Biochemist: How does a small protein grip a surface where flexible, charged arginines and lysines lie among hydrophobic side chains, when stripping water from a charge costs energy? That is the problem at this site on a bacterial addiction module toxin of the RelE/StbE family.

The target is: MPWGVKLKTGAAKAINKLDKPVRDRIKTFLAQLAEQDNPRINGKALQGKLSAYWRYRVGDYRLICQIQDDELIVLVVELGHRKDVYRDKH

The starting minibinder, 91 residues long, is: MSEMQRLLEDLKNILRAQGLNPDDFKIYEDEENPYISIDELLSLMKEKGFSDSLISDMREQLESESEEPGLISADDLADVIIPLKLFLRMQ

Here is the predicted structure of the unmutated complex.
């Protein structure tokens, strides 16, 4: 059964601000994720206090997601970029 | 600048962003990546005043990412830091 993908408002705004090629790559990744029987297979479960979340890599971007098994929804909670670790907003 | 040199500077900049001095670290290399010791990283973070709770959370994530026992690459370190920053912002 296919999964749905939903985005929290902040994640949707962040994705919409990306250059089109990058935005399309992320949207393609999410569409492929929604078609898998197990959306966890290409992701990494976070541990401990972050155990509610899964991380996916798309180039330099990171998608932080919550998997809602009862609803069959992958909720994109946050979009990160590898450069975010530098405390630089750029 | 060589690719290894870029990755080394990337690792050092990540450490500086956490308030740490890269000169305090032993850096291990293979042909593809520089690495640092997980134990050394966490010890230096404790000296800098990071909480025991955050250090414990970081150890769990770092050990989950590490393929070589006890060592972490710059990319894997970044992959730990990004979700932890999200969690801290949610507090």
């Amino acid at each position: 059964m296919p999964w749905g993908v939903k985005l929290k408002t902040g994640a949707a705004k962040a994705i919409n601000k990306l250059d089109k090629p990058v935005r399309d790559r992320i949207k393609t990744f999410l569409a492929q994720l929604a078609e898998q029987d197990n959306p966890r297979i290409n992701g990494k479960a976070l541990q401990g206090k972050l155990s509610a979340y899964w991380r996916y890599r798309v180039g330099d971007y990171r998608l932080i997601c919550q998997i809602q098994d009862d609803e069959l929804i992958v909720l994109v909670v946050e979009l990160g970029h590898r450069k975010d670790v530098y405390r630089d907003k750029h | 600048m060589s690719e290894m040199q870029r990755l080394l500077e990337d690792l050092k900049n990540i450490l500086r962003a956490q308030g740490l001095n890269p000169d305090d670290f032993k850096i291990y290399e293979d042909e593809e990546n520089p690495y640092i010791s997980i134990d050394e990283l966490l010890s230096l973070m404790k000296e800098k005043g990071f909480s025991d709770s955050l250090i414990s959370d970081m150890r769990e994530q770092l050990e989950s990412e590490s393929e070589e026992p006890g060592l972490i690459s710059a990319d894997d370190l970044a992959d730990v830091i990004i979700p932890l920053k999200l969690f801290l912002r949610m507090q």

Structural biologist: All the structures here are modelled, and every effect on binding is an estimate drawn from them, untested by experiment. Each round makes a replacement in the current lead, meaning the best binder so far, and is judged against it.

Biochemist: Then begin with the starting design. Can Q18R be regarded as beneficial for engaging the target?

Structural biologist: No, it is predicted to be highly detrimental. Q18, in the binder's helix 1, only grazes the target's V85. With arginine there, no reliable bound arrangement emerges. A longer, positive side chain may be hard to accommodate, but that faint original contact does not explain so large a loss.

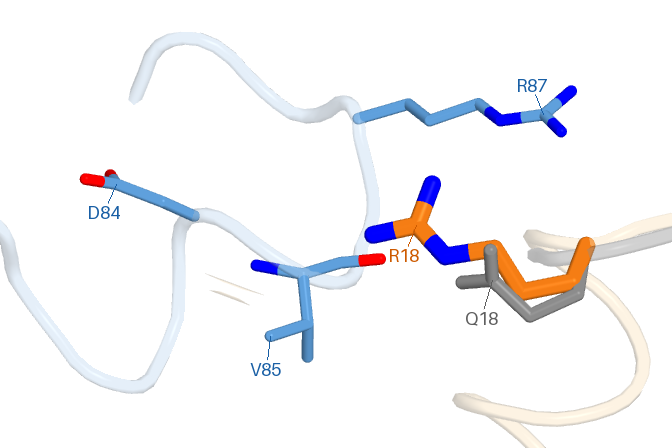
Q18R overlaid on the earlier design's pose, with the old side chain gray, the new one orange, and target residues D84, V85 and R87 blue. In every panel, a dashed line is a polar contact in that particular model; only those that persist from model to model count as bonds in the text.

Biochemist: True or false: compared with the current lead, D79E changes binding very little.

Structural biologist: False; predicted binding deteriorates. D79 in helix 4 rests against the target's R55 and forms salt bridges with its R57 and R62. Glutamate keeps the charge, yet the binder's placement becomes uncertain. I infer that the extra methylene puts the carboxylate out of register with those arginines.

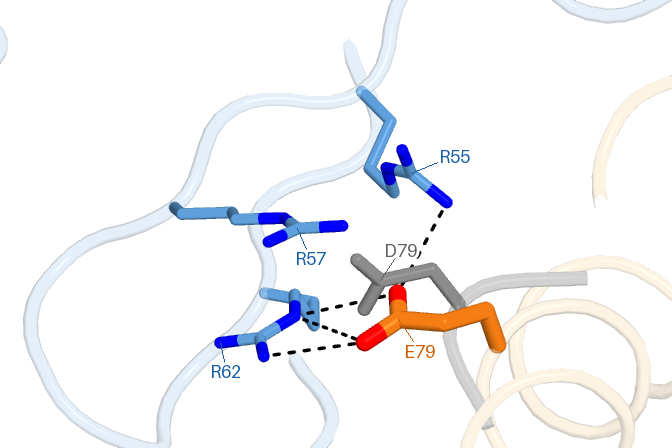
D79E beside target residues R55, R57 and R62.

Biochemist: A quick check on S64D: gain, loss, or wash?

Structural biologist: A predicted wash, so serine stays. S64 in helix 3 hydrogen-bonds to the target's K44 through both backbone and side chain, and lies against its Q47. Aspartate keeps the backbone bond and the packing while turning the side-chain bond into a salt bridge. The added attraction may only repay the cost of desolvating the charge.

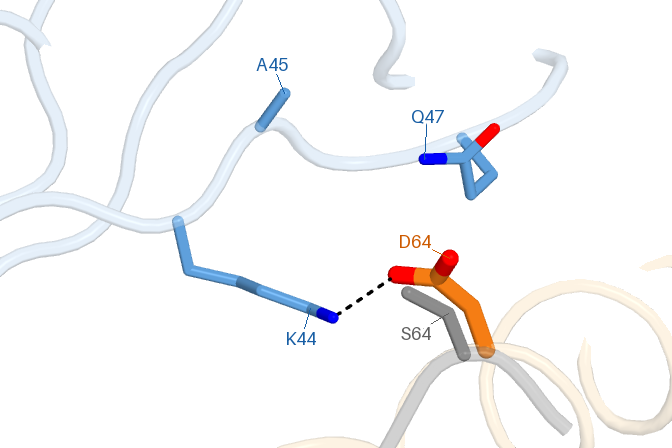
S64D with the target's K44, A45 and Q47.

Biochemist: Does D75N bring about stronger binding than the current lead's?

Structural biologist: No, modelled binding weakens sharply. D75 in helix 4 makes a salt bridge with the target's R82. Asparagine is nearly the same size but neutral, and the variant has no convincing docked position. That points to the charge as the important feature.

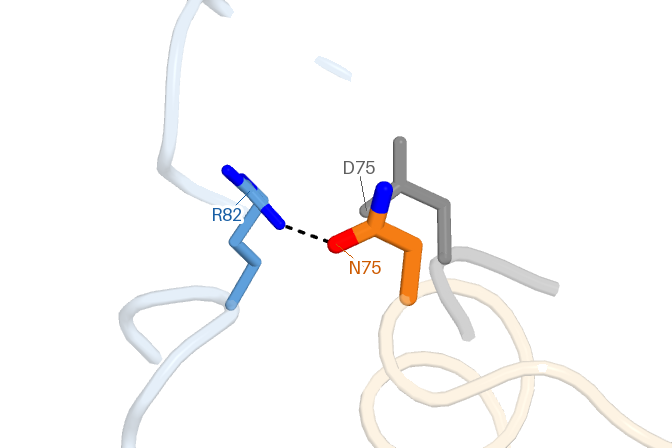
D75N next to target residue R82.

Biochemist: Can D10S be considered helpful?

Structural biologist: No, it is expected to do considerable harm. From helix 1, D10 also pairs with the target's R82, and it hydrogen-bonds to the target's Y86. Serine leaves the complex poorly defined, probably because a short, neutral hydroxyl cannot serve both partners as a carboxylate does.

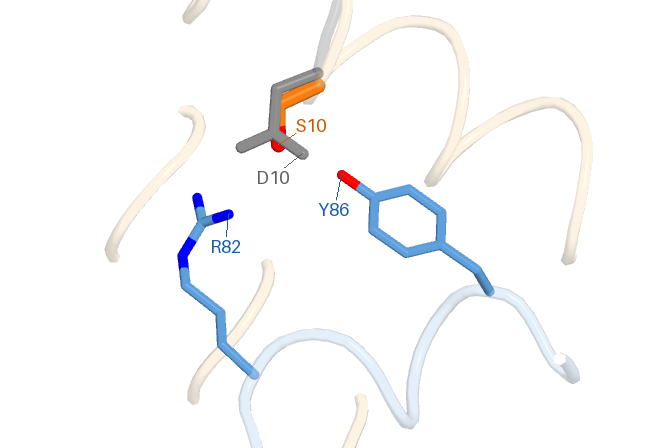
D10S laid onto the earlier design's pose, with target residues R82 and Y86.

Biochemist: True or false: S64Y makes little difference.

Structural biologist: False; computed binding worsens. Tyrosine packs against the target's K44 and Q47 and hydrogen-bonds to the latter, but gives up serine's bonds to K44. Elsewhere, the binder's E65 and D75 gain salt bridges to the target's K44 and R62, respectively. However, the binder's D10 and S53 lose hydrogen bonds, and its L84 comes away from the target's L50. The bulky ring seems to shift the interface at a net cost.

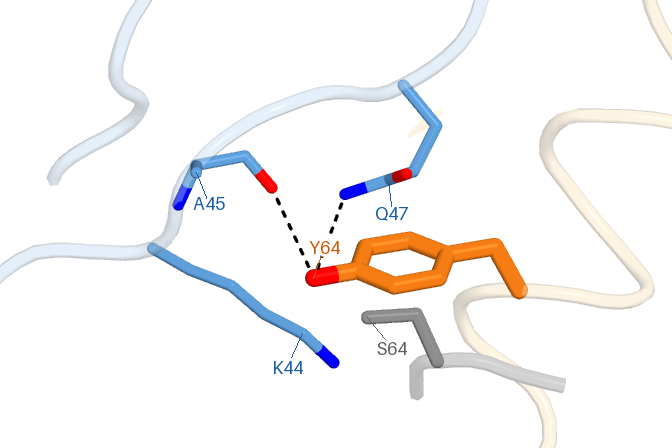
S64Y among target residues K44, A45 and Q47.

Biochemist: And E65N: gain, loss, or wash?

Structural biologist: A loss, by the prediction. E65 in helix 3 forms a salt bridge with the target's R55, whereas asparagine just leans on its K44. The binder's P83 also loses contact with the target's I64. A shorter, neutral amide is presumably a poor substitute for that ion pair.

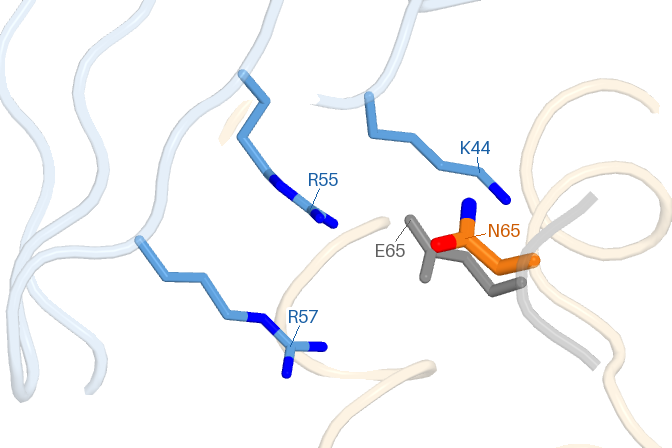
E65N with target residues K44, R55 and R57.

Biochemist: Does D76F give stronger binding?

Structural biologist: No, predicted binding weakens. D76 in helix 4 has no persistent contact with the target, and phenylalanine merely brushes the target's R57. The contacts leave this unexplained, though trading an acid for an unburied ring near a positive surface could be unfavorable.

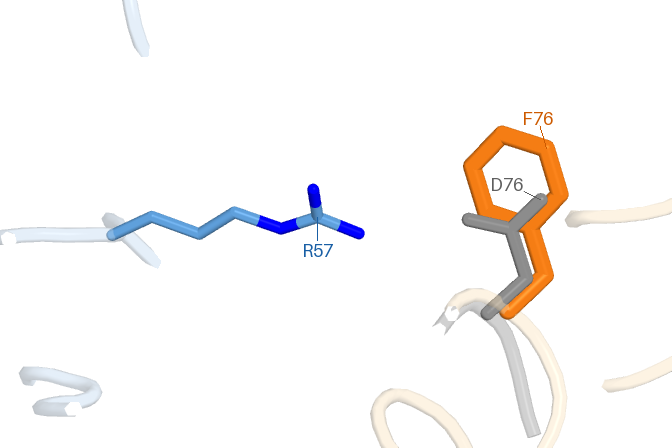
D76F and the target's R57.

Biochemist: In the next round, can D75M be counted as beneficial?

Structural biologist: No, it is computed to be very damaging. Methionine cannot reproduce aspartate's salt bridge to the target's R82, and the binder finds no dependable position. Both a polar amide and a flexible hydrophobic chain fare badly here, which strengthens the case for a negative charge.

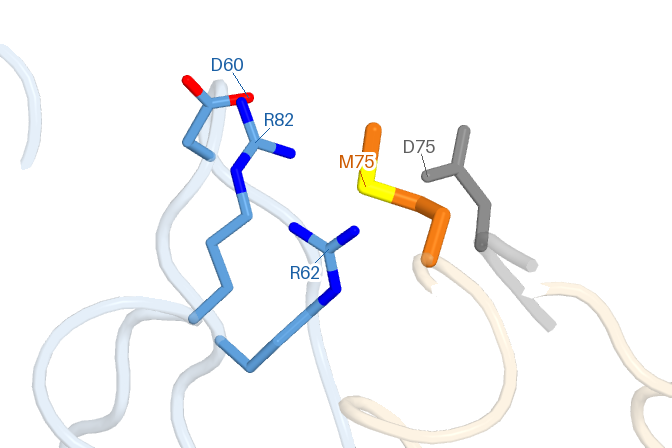
D75M near target residues D60, R62 and R82.

Biochemist: True or false: Q61R leaves binding much as it is.

Structural biologist: False; modelled binding falls steeply. Q61 in helix 3 lies against the target's Q47 and hydrogen-bonds to its backbone. The arginine variant's pose is too uncertain to read. Arginine may be too long for that bond, and it brings positive charge toward a lysine-bearing target loop.

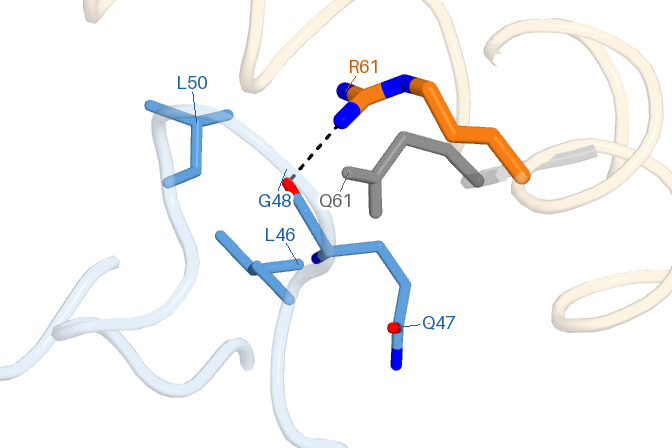
Q61R alongside target residues L46, Q47, G48 and L50.

Biochemist: Is D79F a gain, a loss, or a wash?

Structural biologist: A large predicted loss, with no trustworthy complex. Phenylalanine removes the carboxylate that pairs with the target's R57 and R62. Aromatic rings can stack on arginine, but here that apparently cannot replace a compact countercharge.

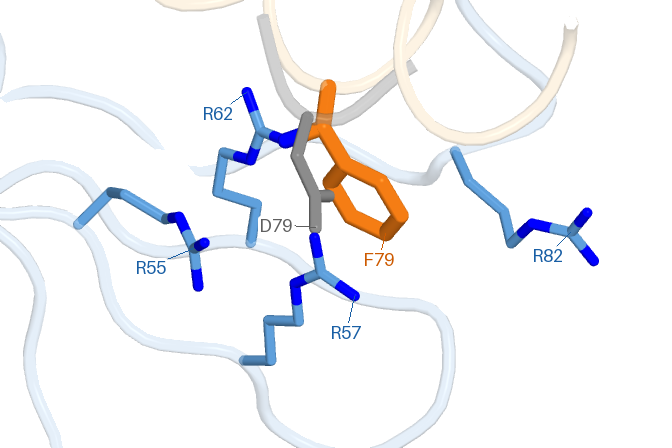
D79F with the target's R55, R57, R62 and R82.

Biochemist: Does S53V strengthen binding?

Structural biologist: No; expected binding roughly matches the current lead, which is still the starting design. S53 in helix 3 hydrogen-bonds to the target's K49, which valine only skims. Meanwhile, the binder's K85 trades a close approach to the positive charge of the target's R87 for a bond to its backbone. Either serine's bond matters little or the changes offset each other.

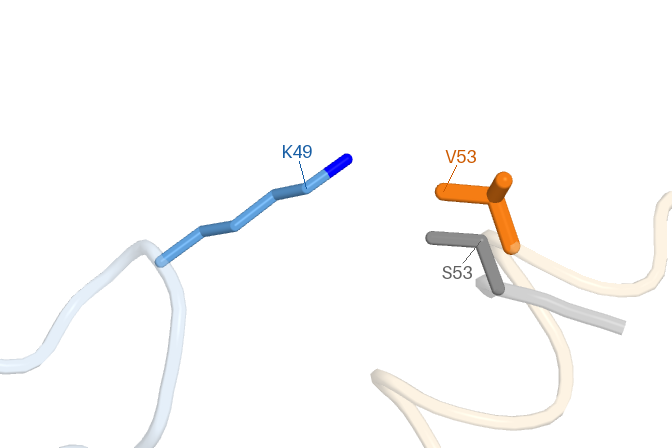
S53V beside target residue K49.

Biochemist: Can L86F be regarded as beneficial?

Structural biologist: Yes, it is predicted to help, and the variant becomes the current lead. Leucine in helix 4 contacts the target's I64 and E78. Phenylalanine keeps both and also reaches its Y53 and V77, so the broader ring probably fills a largely hydrophobic patch more completely. The like-charge encounter between the binder's K85 and the target's R87 disappears too.

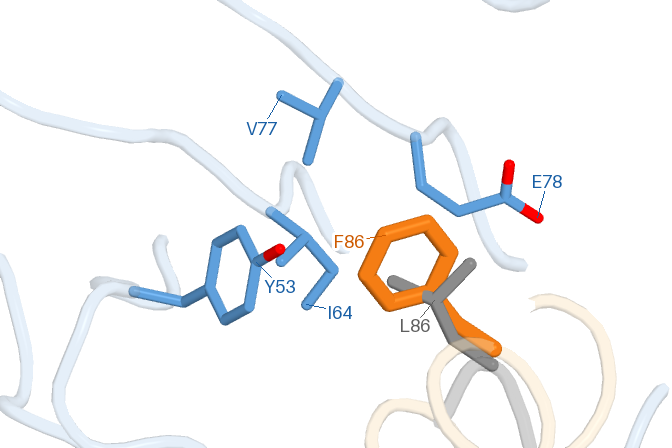
L86F with target residues Y53, I64, V77 and E78.

Biochemist: True or false: adding A17G to that lead changes binding very little.

Structural biologist: False; computed binding improves, and the current lead is now A17G+L86F. Alanine in helix 1 presses on the target's Y86, while glycine only lightly meets its V85, Y86 and R87. The binder's D10 now packs against the target's Y86, and the binder's I82 against the target's G80, although the binder's K85 loses its bond to the target's D84 backbone. Glycine usually costs helix stability, but removing the methyl may let the surfaces settle closer.

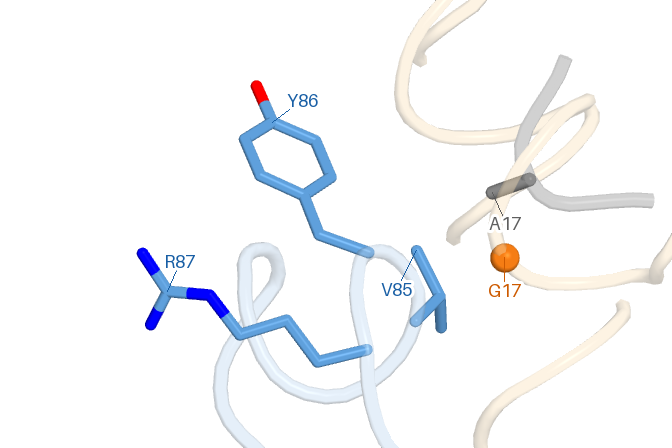
A17G next to the target's V85, Y86 and R87.

Biochemist: A quick check on D79Q: gain, loss, or wash?

Structural biologist: A heavy loss in predicted binding. In the current lead, D79 has salt bridges to the target's R55, R57 and R62. With glutamine, the binding mode is unresolved. Taken with glutamate and phenylalanine, this suggests that the position needs both negative charge and short reach.

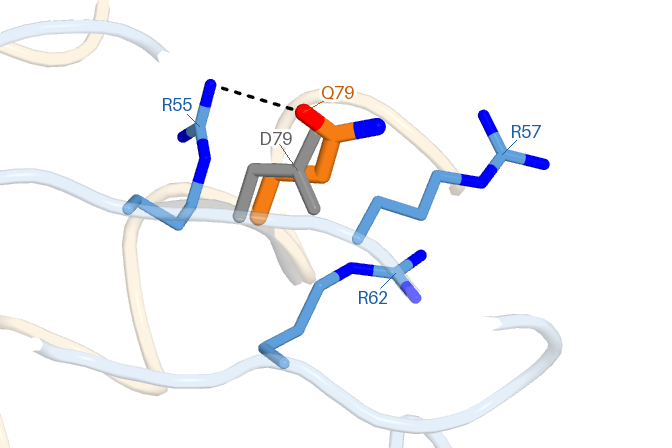
D79Q among target residues R55, R57 and R62.

Biochemist: Does K85R bring about stronger binding than the current lead's?

Structural biologist: Yes, stronger binding is predicted, and the replacement is carried forward. In the preceding lead, K85 in helix 4 makes only glancing contact with the target's D88 and K89. Arginine hydrogen-bonds to the target's backbone at D84 and R87. Since the charge is unchanged, the benefit likely comes from the guanidinium group's wider spread of hydrogen-bond donors.

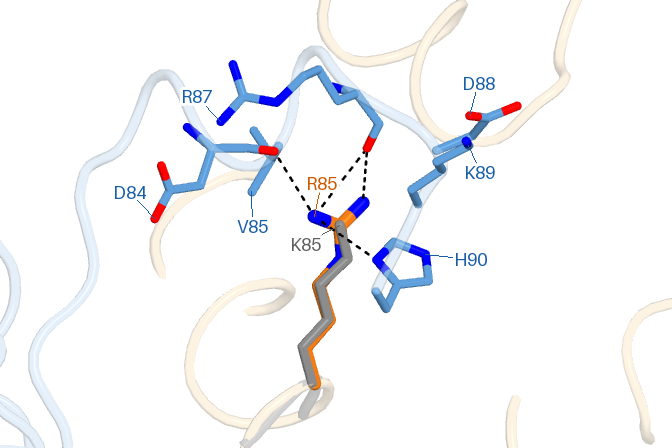
K85R with target residues D84, V85, R87, D88, K89 and H90.

Biochemist: Can I14L be called an improvement?

Structural biologist: No, it is modelled as strongly detrimental. Both isoleucine and leucine at this helix 1 position sit against the target's V85 and Y86, but the binder's Q18 loses a hydrogen bond that it makes to the V85 backbone in the current lead. Moving the side-chain branch may disturb the local fit, though that lost bond hardly explains the size of the drop.

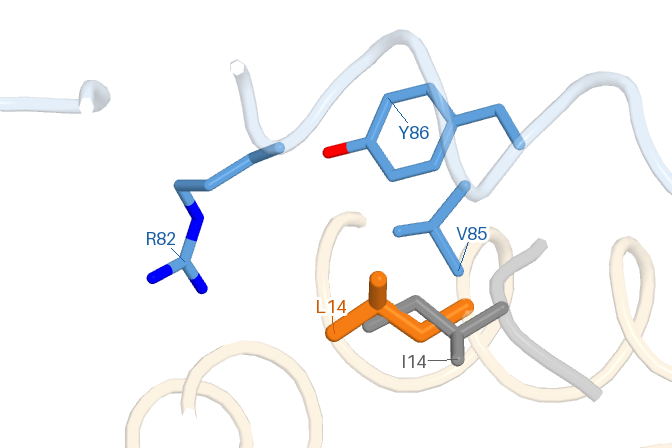
I14L near the target's R82, V85 and Y86.

Biochemist: True or false: Q18Y has little effect on binding.

Structural biologist: False; predicted binding deteriorates greatly. Tyrosine replaces the amide that bonds to the backbone of the target's V85, and no credible pose remains. Arginine also fares badly here, even in a design without that bond, so limited room for larger side chains is a plausible shared cause.

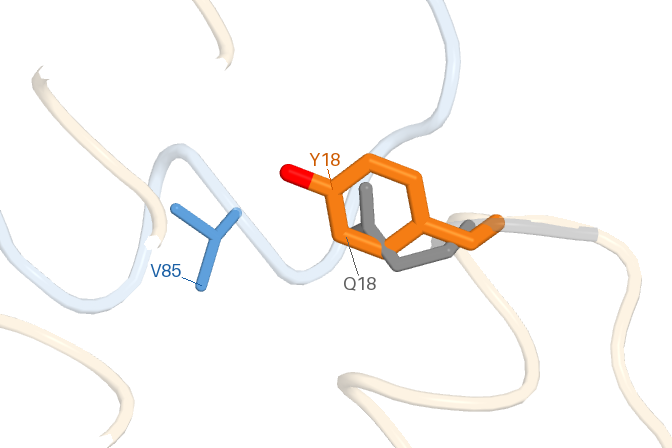
Q18Y superimposed on the earlier design's pose, with target residue V85.

Biochemist: Which design comes out best overall?

Structural biologist: A17G+K85R+L86F. It is predicted to bind far better than the starting design, and its interface is modelled with confidence.

Its sequence is: MSEMQRLLEDLKNILRGQGLNPDDFKIYEDEENPYISIDELLSLMKEKGFSDSLISDMREQLESESEEPGLISADDLADVIIPLRFFLRMQ

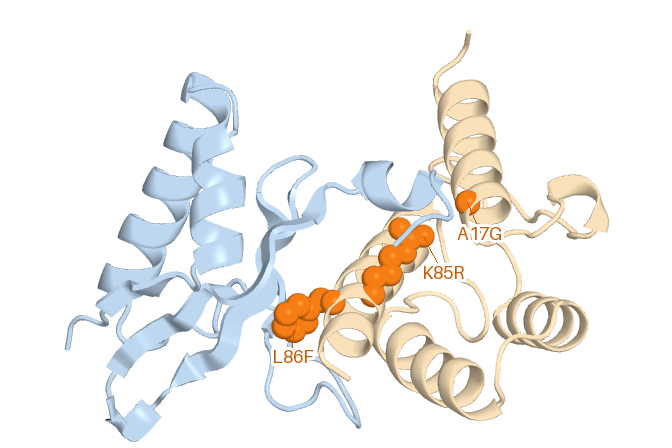
The whole final complex, with the target pale blue, the binder pale orange, and the side chains that differ from the start as orange spheres.

Biochemist: So what does this target want from a binder?

Structural biologist: The predictions favor well-placed acids facing its arginines. On the binder, that means D79 for the target's R55, R57 and R62, D10 and D75 for its R82, and E65 for its R55.

They also favor closely fitted packing. An aromatic ring at binder position 86 covers the target's Y53, I64 and V77, while isoleucine at 14 and glycine at 17 suit the surface around its V85 and Y86. The target's backbone offers further grip to hydrogen-bonding side chains, namely the binder's Q18, Q61 and R85. The binder's I82, P83 and F87 add hydrophobic contacts, and its R89 pairs with the target's E78, although no round tests those positions.

The predictions argue against neutralizing those acids, lengthening D79 even to glutamate, or swapping I14 for leucine. They also disfavor arginine at binder positions 18 and 61 and the aromatic replacements at 18, 64 and 76. Valine at 53 and aspartate at 64 appear tolerated, with no expected gain in binding.